# Side-chain swaps in an antibody Fv against bacterial thioredoxin

The target, thioredoxin: MSQVASVGEGNFETEVVQASEVVVVDFWAEWCSPCKMLSPVLDKVASRYEGKLKVVKCNIDENNDIAAKYAIYSIPNLVFFRDGQVVNQAVGYMGEAQLAAKVDEVLES

The starting Fv (each chain numbered sequentially; H: and L: mark its residues, and target residues have no prefix): VH: EVQLQQSGAELVKPGASVKISCKASGYTFTKYFMNWVKQSRGKSLEWIGYIYPDIGKTNYNQRFKGKATLTVDKSSSTAYIQLNSLTSEDSAVYYCARNDRRLFGAFGYWGQGTSVTVSS VL: DIVMTQTTSSLSASLGDRVTISCRASQDISGYLNWYQQKPDGTVKLLLYYASHLESGVPSRFSGSGSGTDYSLTISNLEPEDIATYYCQQSRRLPFTFGGGTKLEIK

The predicted pose of the binder on its target:
Amino acid sequence: MSQVASVGEGNFETEVVQASEVVVVDFWAEWCSPCKMLSPVLDKVASRYEGKLKVVKCNIDENNDIAAKYAIYSIPNLVFFRDGQVVNQAVGYMGEAQLAAKVDEVLES
Amino acid sequence: EVQLQQSGAELVKPGASVKISCKASGYTFTKYFMNWVKQSRGKSLEWIGYIYPDIGKTNYNQRFKGKATLTVDKSSSTAYIQLNSLTSEDSAVYYCARNDRRLFGAFGYWGQGTSVTVSS
Amino acid sequence: DIVMTQTTSSLSASLGDRVTISCRASQDISGYLNWYQQKPDGTVKLLLYYASHLESGVPSRFSGSGSGTDYSLTISNLEPEDIATYYCQQSRRLPFTFGGGTKLEIK
């Protein structure tokens, strides 16, 4: 069972833009095999960084306008938000160590 | 049917500017990234940048910042590239190409190319 | 930038042959590797995306394989219309980058 909550048109503003933590949004779709491989990695990262990083996911087929707003050209696409602003982005699958290093980089900056 | 129709060949003098058009049809223009690609004679393809027409968001290959400016006209479903301060190094064929999220960012449709020749 | 390398710039083969074109990335691109065909008249067409997915309308004699940094395009049963230059391209990271191309000629 995934620990990562879904966001979309109804709650993206409150859960991502207005969040006090750094938020990483996983932009994904059902047809995307590497997105499915990334899901358990994100579950681990969510647990590891509880209290420091908020991890959510956004289905691009269900939320085309949000995907367009953030210029999602390919998936999986991890977009990092701080104080409602995009501060980092990464495209493609990565393992837990790689993702943790990316998260540490964003949290330190 | 998706089509990308580019404007015709350009013969220009050094120091001038040129603007190439790419008219899109057969799909919702604002929902896909439009990319521009340069090919110098006998050489590989270089990605110049993209524009996302809905919001005008651009991203440029660093090598082309200051050289290229990407714009769109949403009402005519047309993308443009303007090339400034032309030199012989800018002589090339320029392509527009649409990428697609469902193709994992691959460029599924290409324009026919526009030849730019900068006379020395 | 991720450098894409096609070490073979030109390849001659006979009709009916099986040919393989190689492409290497300077870092892991996790399968975000696409193949394009450029005909002599300059027309560019997507053949394969995400390493091994065949684009609609492309003959099944074209196939792709690879992972990590090493990828290949295979053309089985070479036909005259396959005379073209083949480019690999990564779409994992900006800037998008292309290989140097492999020109395929018929003996």
């Amino acid at each position: 069972m995934s620990q990562v909550a879904s966001v979309g048109e109804g709650n993206f503003e409150t859960e991502v833009v207005q969040a006090s933590e750094v938020v990483v949004v996983d932009f994904w779709a059902e047809w995307c095999s590497p997105c499915k491989m990334l899901s358990p990695v994100l579950d681990k990262v969510a647990s590891r960084y509880e209290g420091k990083l908020k991890v959510v996911k956004c289905n691009i087929d269900e939320n085309n306008d949000i995907a367009a707003k953030y210029a999602i050209y390919s998936i999986p696409n991890l977009v990092f938000f701080r104080d409602g602003q995009v501060v980092n982005q990464a495209v493609g699958y990565m393992g837990e160590a790689q993702l943790a290093a990316k998260v540490d980089e964003v949290l330190e900056s | 049917e998706v089509q990308l129709q580019q404007s015709g060949a350009e013969l220009v003098k050094p120091g001038a500017s040129v603007k190439i058009s790419c008219k899109a049809s057969g799909y919702t223009f604002t929902k896909y990234f439009m990319n521009w690609v340069k090919q110098s004679r006998g050489k590989s393809l270089e990605w110049i940048g993209y524009i996302y027409p809905d919001i005008g968001k651009t991203n440029y290959n660093q090598r082309f910042k200051g050289k290229a400016t990407l714009t769109v006209d949403k009402s005519s479903s047309t993308a443009y590239i303007q090339l400034n301060s032309l030199t012989s190094e800018d002589s090339a064929v320029y392509y527009c190409a649409r990428n697609d999220r469902r193709l994992f960012g691959a460029f599924g449709y290409w324009g026919q190319g526009t030849s730019v020749t900068v006379s020395s | 930038d991720i450098v894409m390398t096609q070490t073979t710039s030109s390849l001659s083969a006979s009709l009916g042959d099986r040919v393989t074109i190689s492409c290497r990335a300077s870092q892991d691109i996790s399968g975000y590797l696409n193949w394009y065909q450029q005909k002599p008249d300059g027309t560019v067409k997507l053949l394969l995306y995400y390493a091994s997915h065949l684009e609609s309308g492309v003959p099944s004699r074209f196939s792709g394989s690879g992972s990590g940094t090493d990828y290949s395009l295979t053309i089985s049963n070479l036909e005259p219309e396959d005379i073209a230059t083949y480019y690999c391209q990564q779409s994992r990271r900006l800037p998008f980058t292309f290989g140097g191309g492999t020109k395929l000629e018929i003996k």

All structures and effects on binding here were computed predictions, not measurements.

## Step 1: L:F96V

L:Phe96, in CDR-L3, lay against the target's Tyr73. Our model suggested that valine left recognition about the same, so the starting Fv remained the baseline. Valine made no steady contact, which implied that the ring had contributed little.

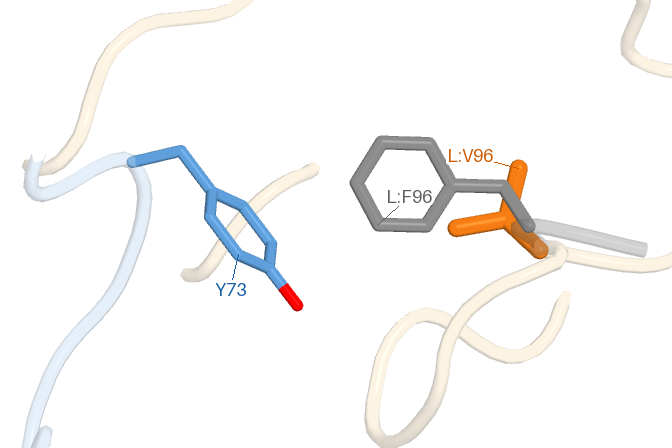
L:F96V beside Tyr73, with the old side chain gray, the new one orange and the target blue. Only one of the repeated predictions is pictured each time, with dashes for its possible hydrogen bonds; the description keeps to bonds found in a majority of the models.

## Step 2: H:R102L

H:Arg102, in CDR-H3, rested on Trp31 and formed a salt bridge with Asp61. Had this swap gone ahead, the baseline would have been by far the better predicted binder. The variant could not be placed reliably, so the lost charge pairing was only a possible cause.

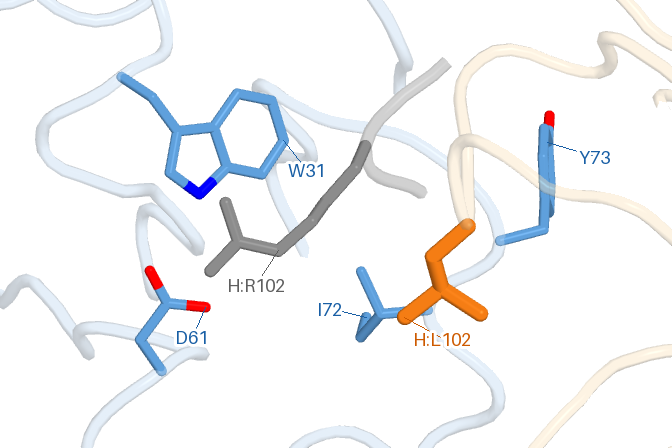
H:R102L laid onto the earlier pose, near Trp31, Asp61, Ile72 and Tyr73.

## Step 3: H:D54S/H:F104Q

H:Asp54, in CDR-H2, had no stable partner, while H:Phe104, in CDR-H3, covered Trp31, Cys32 and Pro34 and hydrogen-bonded through its backbone to Ser74. The variant's predicted affinity rose sharply, and it became the baseline.

H:Ser54 hydrogen-bonded to Asp65, and H:Ile55 settled onto Asp65 and Ala68. H:Gln104 lay against Ser74 and bonded to the Ile75 backbone, while H:Arg101 reached the Asn64 backbone. Removing a carboxylate near Asp65 may have relieved repulsion, and an amide suits exposed main chain, but neither swap was tested alone.

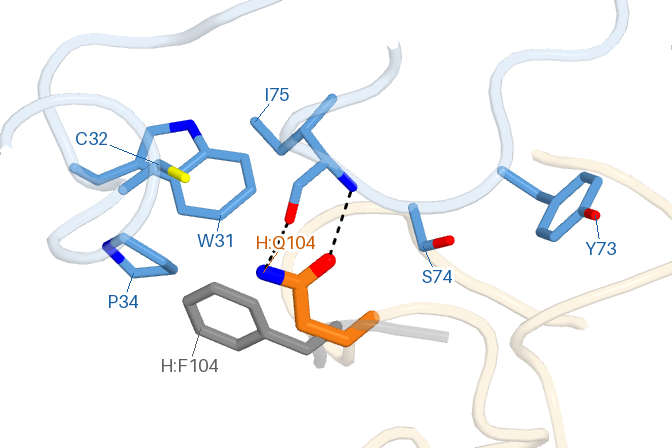
H:F104Q among Trp31, Cys32, Pro34, Ser74 and Ile75.

## Step 4: H:R101W

H:Arg101, in CDR-H3, touched Ile60, Ile72 and Tyr73 and hydrogen-bonded to Asn64 and Ile72. The computed affinity call was an improvement over the baseline, and tryptophan was carried forward.

The indole kept those packing partners and added Trp31, Asn64 and Ala67, and the bond to the Ile72 backbone survived. A broad ring probably filled this largely nonpolar patch better. H:Gln104 and L:Ser91 also gained backbone bonds to Ser74, although H:Gln104 stopped packing there and H:Phe33 left Tyr73.

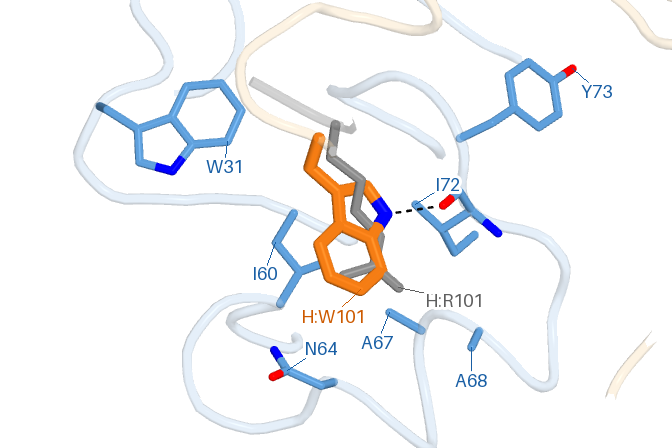
H:R101W with Trp31, Ile60, Asn64, Ala67, Ile72 and Tyr73.

## Step 5: L:L94R

L:Leu94, in CDR-L3, leaned on Tyr73. With arginine there, binding was expected to fall far below the baseline. Arginine still touched Tyr73 and added a bond to the Ala71 backbone, but H:Gln104 and L:Ser91 lost their bonds to Ser74. Accommodating the long, charged side chain may have disturbed both loops.

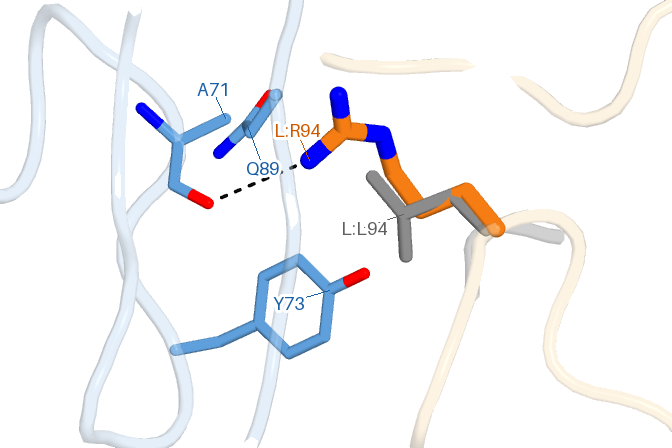
L:L94R near Ala71, Tyr73 and Gln89.

## Step 6: H:K57A/L:S30N/L:R92Y

H:Lys57, in CDR-H2, lay against Lys69, and L:Ser30, in CDR-L1, had no steady contact. L:Arg92, in CDR-L3, bonded to the Val91 backbone and, through its own backbone, to Tyr73. Our model suggested that the trio enhanced recognition, and all three entered the baseline.

H:Ala57 only grazed Ala68, L:Asn30 bonded to the Tyr93 backbone, and L:Tyr92 packed against Val91 while keeping the Tyr73 bond. Separating two lysines, adding a hydrogen bond and covering a valine could each have helped.

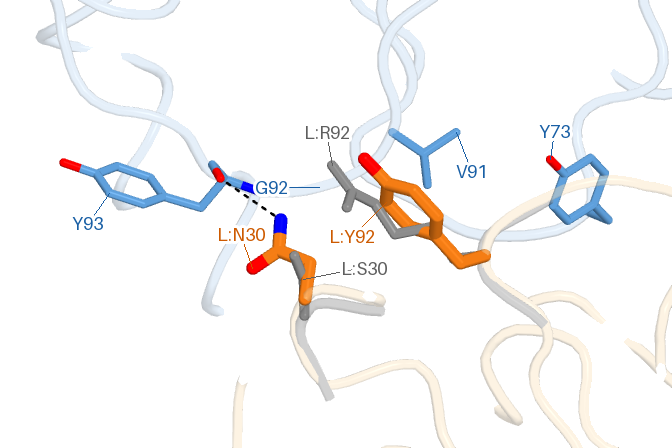
L:R92Y and L:S30N with Tyr73, Val91, Gly92 and Tyr93.

## Step 7: L:N30F

L:Asn30 held the Tyr93 backbone. Had phenylalanine been adopted, the baseline would have been the better predicted binder. The ring found no lasting contact and could not replace the amide's hydrogen bond, suggesting that this bond was useful.

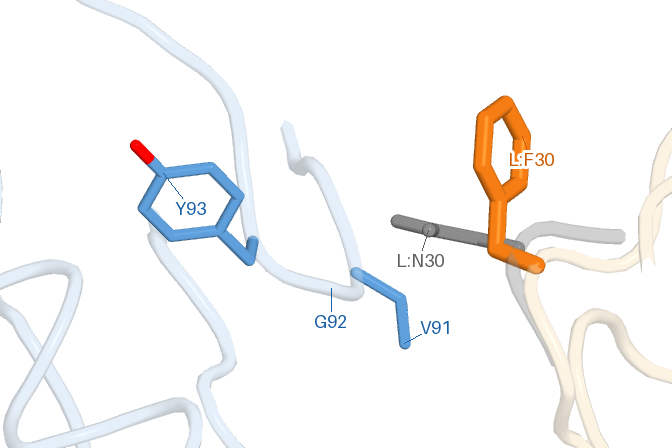
L:N30F beside Val91, Gly92 and Tyr93.

## Step 8: L:S91R/L:Y92T/L:L94I

In CDR-L3, L:Ser91 bonded to Ser74, L:Tyr92 engaged Tyr73 and Val91, and L:Leu94 touched Tyr73. The variant's modelled affinity dropped steeply.

L:Arg91 bonded to the Tyr73 backbone instead, L:Thr92 merely brushed its partners, and L:Ile94 stayed on Tyr73. H:Gly105 lost its main-chain bond to Tyr73. Crowding and thinner packing were both plausible, but could not be separated.

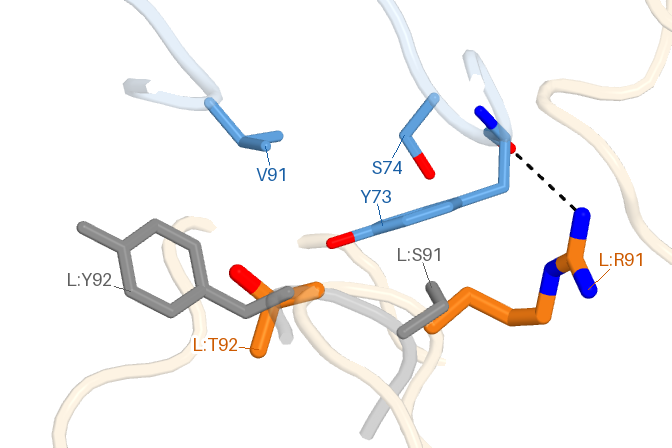
L:S91R and L:Y92T around Tyr73, Ser74 and Val91.

## Step 9: L:Y50W/L:Y92W

L:Tyr50, in CDR-L2, sat on Pro34, while L:Tyr92 covered Val91 and bonded to Tyr73. The computed affinity call was a large decline from the baseline.

Both tryptophans preserved those contacts. However, L:Asn30 lost Tyr93, and H:Gln104 traded its Ser74 bond and Ile75 packing for packing against Ser74. The bigger rings probably displaced their neighbours.

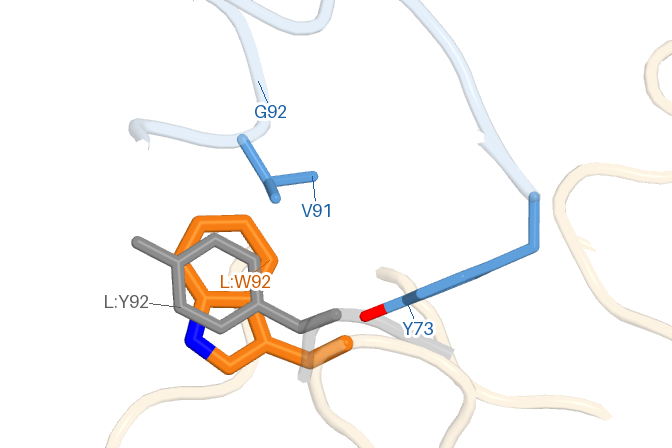
L:Y92W with Tyr73, Val91 and Gly92.

## Step 10: H:I55V/L:N30F/L:R93K

H:Ile55 spanned the helical residues Asp65, Ala68 and Lys69, L:Asn30 bonded to Tyr93, and L:Arg93 skimmed Tyr73. With these swaps in place, binding was expected to end up far weaker than the baseline's.

H:Val55 reached only Asp65, L:Phe30 again found no partner, and L:Lys93 stayed marginal. Both backbone bonds to Ser74 disappeared. L:N30F had already hurt alone, and poorer coverage of the helix may have compounded it.

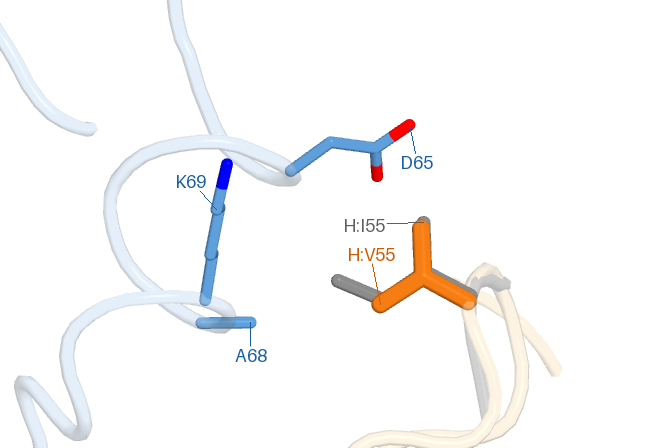
H:I55V against Asp65, Ala68 and Lys69.

## Step 11: H:F33Y/L:R93Y

H:Phe33, in CDR-H1, now rested on Ala68, and L:Arg93 scarcely reached Tyr73. Our model suggested that the pair left recognition essentially unchanged, so the baseline stood. H:Tyr33 added packing and a hydrogen bond at Ile72, and L:Tyr93 met Val91. The contacts did not explain why these additions brought no gain.

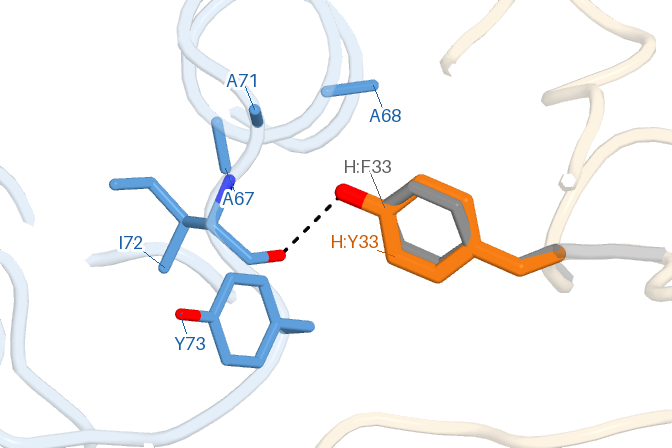
H:F33Y near Ala68, Ala71, Ile72 and Tyr73.

## Step 12: H:F33H

Histidine next replaced the ring on Ala68. Had this swap gone ahead, it would have roughly matched the baseline as a predicted binder, and it was not kept. H:His33 only grazed Ile72, so the Ala68 contact seemed dispensable here.

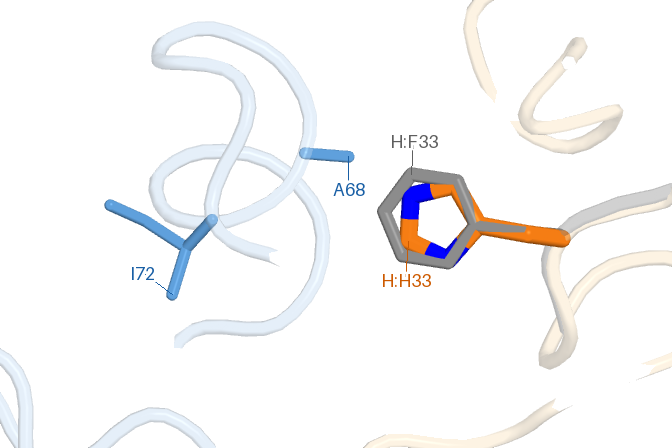
H:F33H beside Ala68 and Ile72.

## Step 13: H:G105Y/L:Y32K

H:Gly105, in CDR-H3, paired backbone to backbone with Tyr73. L:Tyr32, in CDR-L1, lay across Ser74, Val91 and Gly92 and bonded to the Ile75 backbone. The variant's predicted affinity fell drastically. No dependable pose emerged; added bulk at the glycine, loss of the well-connected tyrosine, or both could have been responsible.

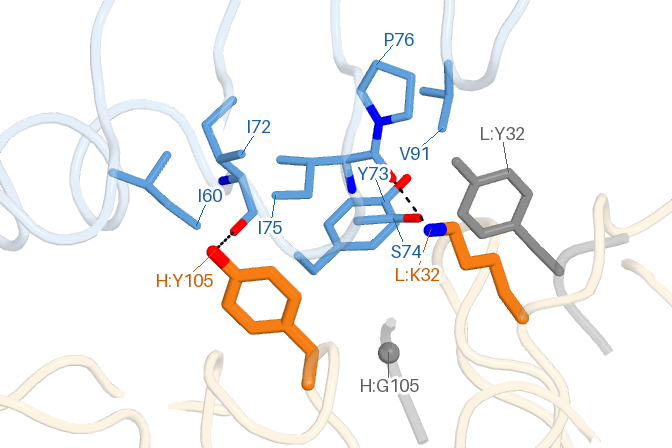
L:Y32K and H:G105Y with Tyr73, Ser74, Ile75 and Val91.

## Step 14: H:S54Y

H:Ser54 hydrogen-bonded to Asp65. The computed affinity call for tyrosine was a steep decline from the baseline. The ring lay against Asp65 without that bond, and H:Ile55 lost the same residue. This site apparently suited a small, neutral hydrogen-bond donor.

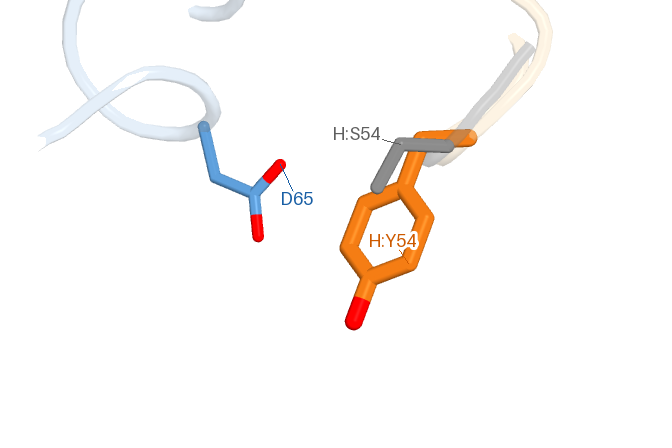
H:S54Y next to Asp65.

## Step 15: H:R102S/L:Y50N/L:F96N

H:Arg102 touched Trp31, L:Tyr50 touched Pro34, and L:Phe96 touched Tyr73. With all three shortened, binding was expected to decrease greatly relative to the baseline.

H:Ser102 kept Trp31, but L:Asn50 let go of Pro34. Tyr73 gained a hydrogen bond with L:Asn96 and packing from H:Tyr50, yet lost its bond to L:Tyr92. Losing the arginine or uncovering Pro34 seemed the likelier cause, since L:Phe96 had been replaceable earlier.

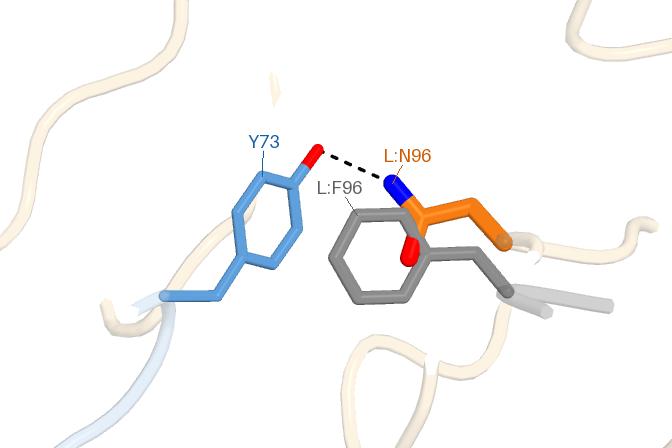
L:F96N beside Tyr73.

## Step 16: H:F33Y/H:G105S/L:Y50S

H:Phe33 rested on Ala68, H:Gly105 paired with Tyr73, and L:Tyr50 covered Pro34. Our model suggested that these swaps strongly hindered recognition.

H:Tyr33 bonded to the Ile72 backbone, H:Ser105 touched Tyr73 and bonded to its backbone, and H:Arg102 regained the Asp61 salt bridge, but L:Ser50 lost Pro34. Because H:F33Y had been tolerated in step 11, suspicion fell on the other two swaps.

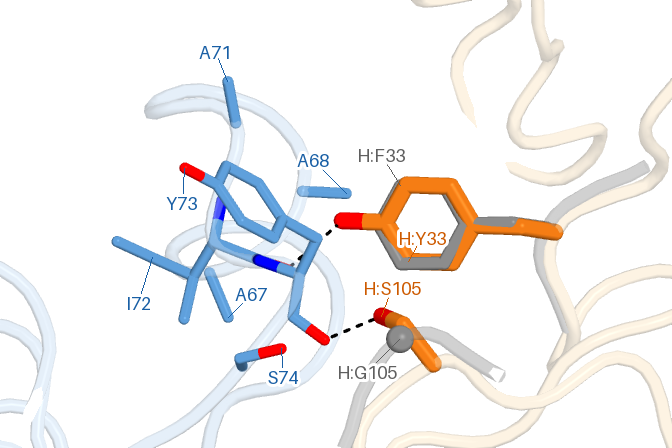
H:F33Y and H:G105S near Ala68, Ile72, Tyr73 and Ser74.

## The design carrying H:D54S/H:K57A/H:R101W/H:F104Q/L:S30N/L:R92Y

The baseline from step 6 was the best overall, with a confidently modelled interface and far better predicted binding than the start.

Its sequence: VH: EVQLQQSGAELVKPGASVKISCKASGYTFTKYFMNWVKQSRGKSLEWIGYIYPSIGATNYNQRFKGKATLTVDKSSSTAYIQLNSLTSEDSAVYYCARNDWRLQGAFGYWGQGTSVTVSS VL: DIVMTQTTSSLSASLGDRVTISCRASQDINGYLNWYQQKPDGTVKLLLYYASHLESGVPSRFSGSGSGTDYSLTISNLEPEDIATYYCQQSYRLPFTFGGGTKLEIK

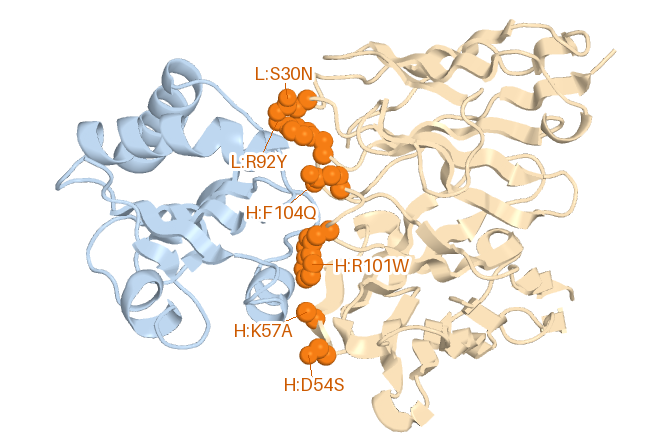
The whole final complex, with thioredoxin pale blue, the Fv pale orange and the changed side chains as orange spheres.

The predictions favored a binder that hydrogen-bonded along Tyr73, Ser74 and Ile75, using the backbones of H:Gln104, H:Gly105, L:Ser91 and L:Tyr92 and the side chains of H:Gln104 and L:Tyr32. Around that core they preferred a large aromatic at H:101 over Ile60 and Ile72, and tyrosine-sized rings at L:50 and L:92 over Pro34 and Val91. The edges suited small polar donors at H:54 and L:30, aliphatic packing from H:Ile55 and L:Leu94, and arginine retained at H:102.

H:33 tolerated other rings, and L:96 tolerated valine. The predictions disfavored aromatics at H:54 or L:30, arginine at L:94, leucine at H:102, and every combination that replaced H:Gly105 or L:Tyr50. New contacts did not compensate when the backbone bonds around Tyr73 and Ser74 were lost.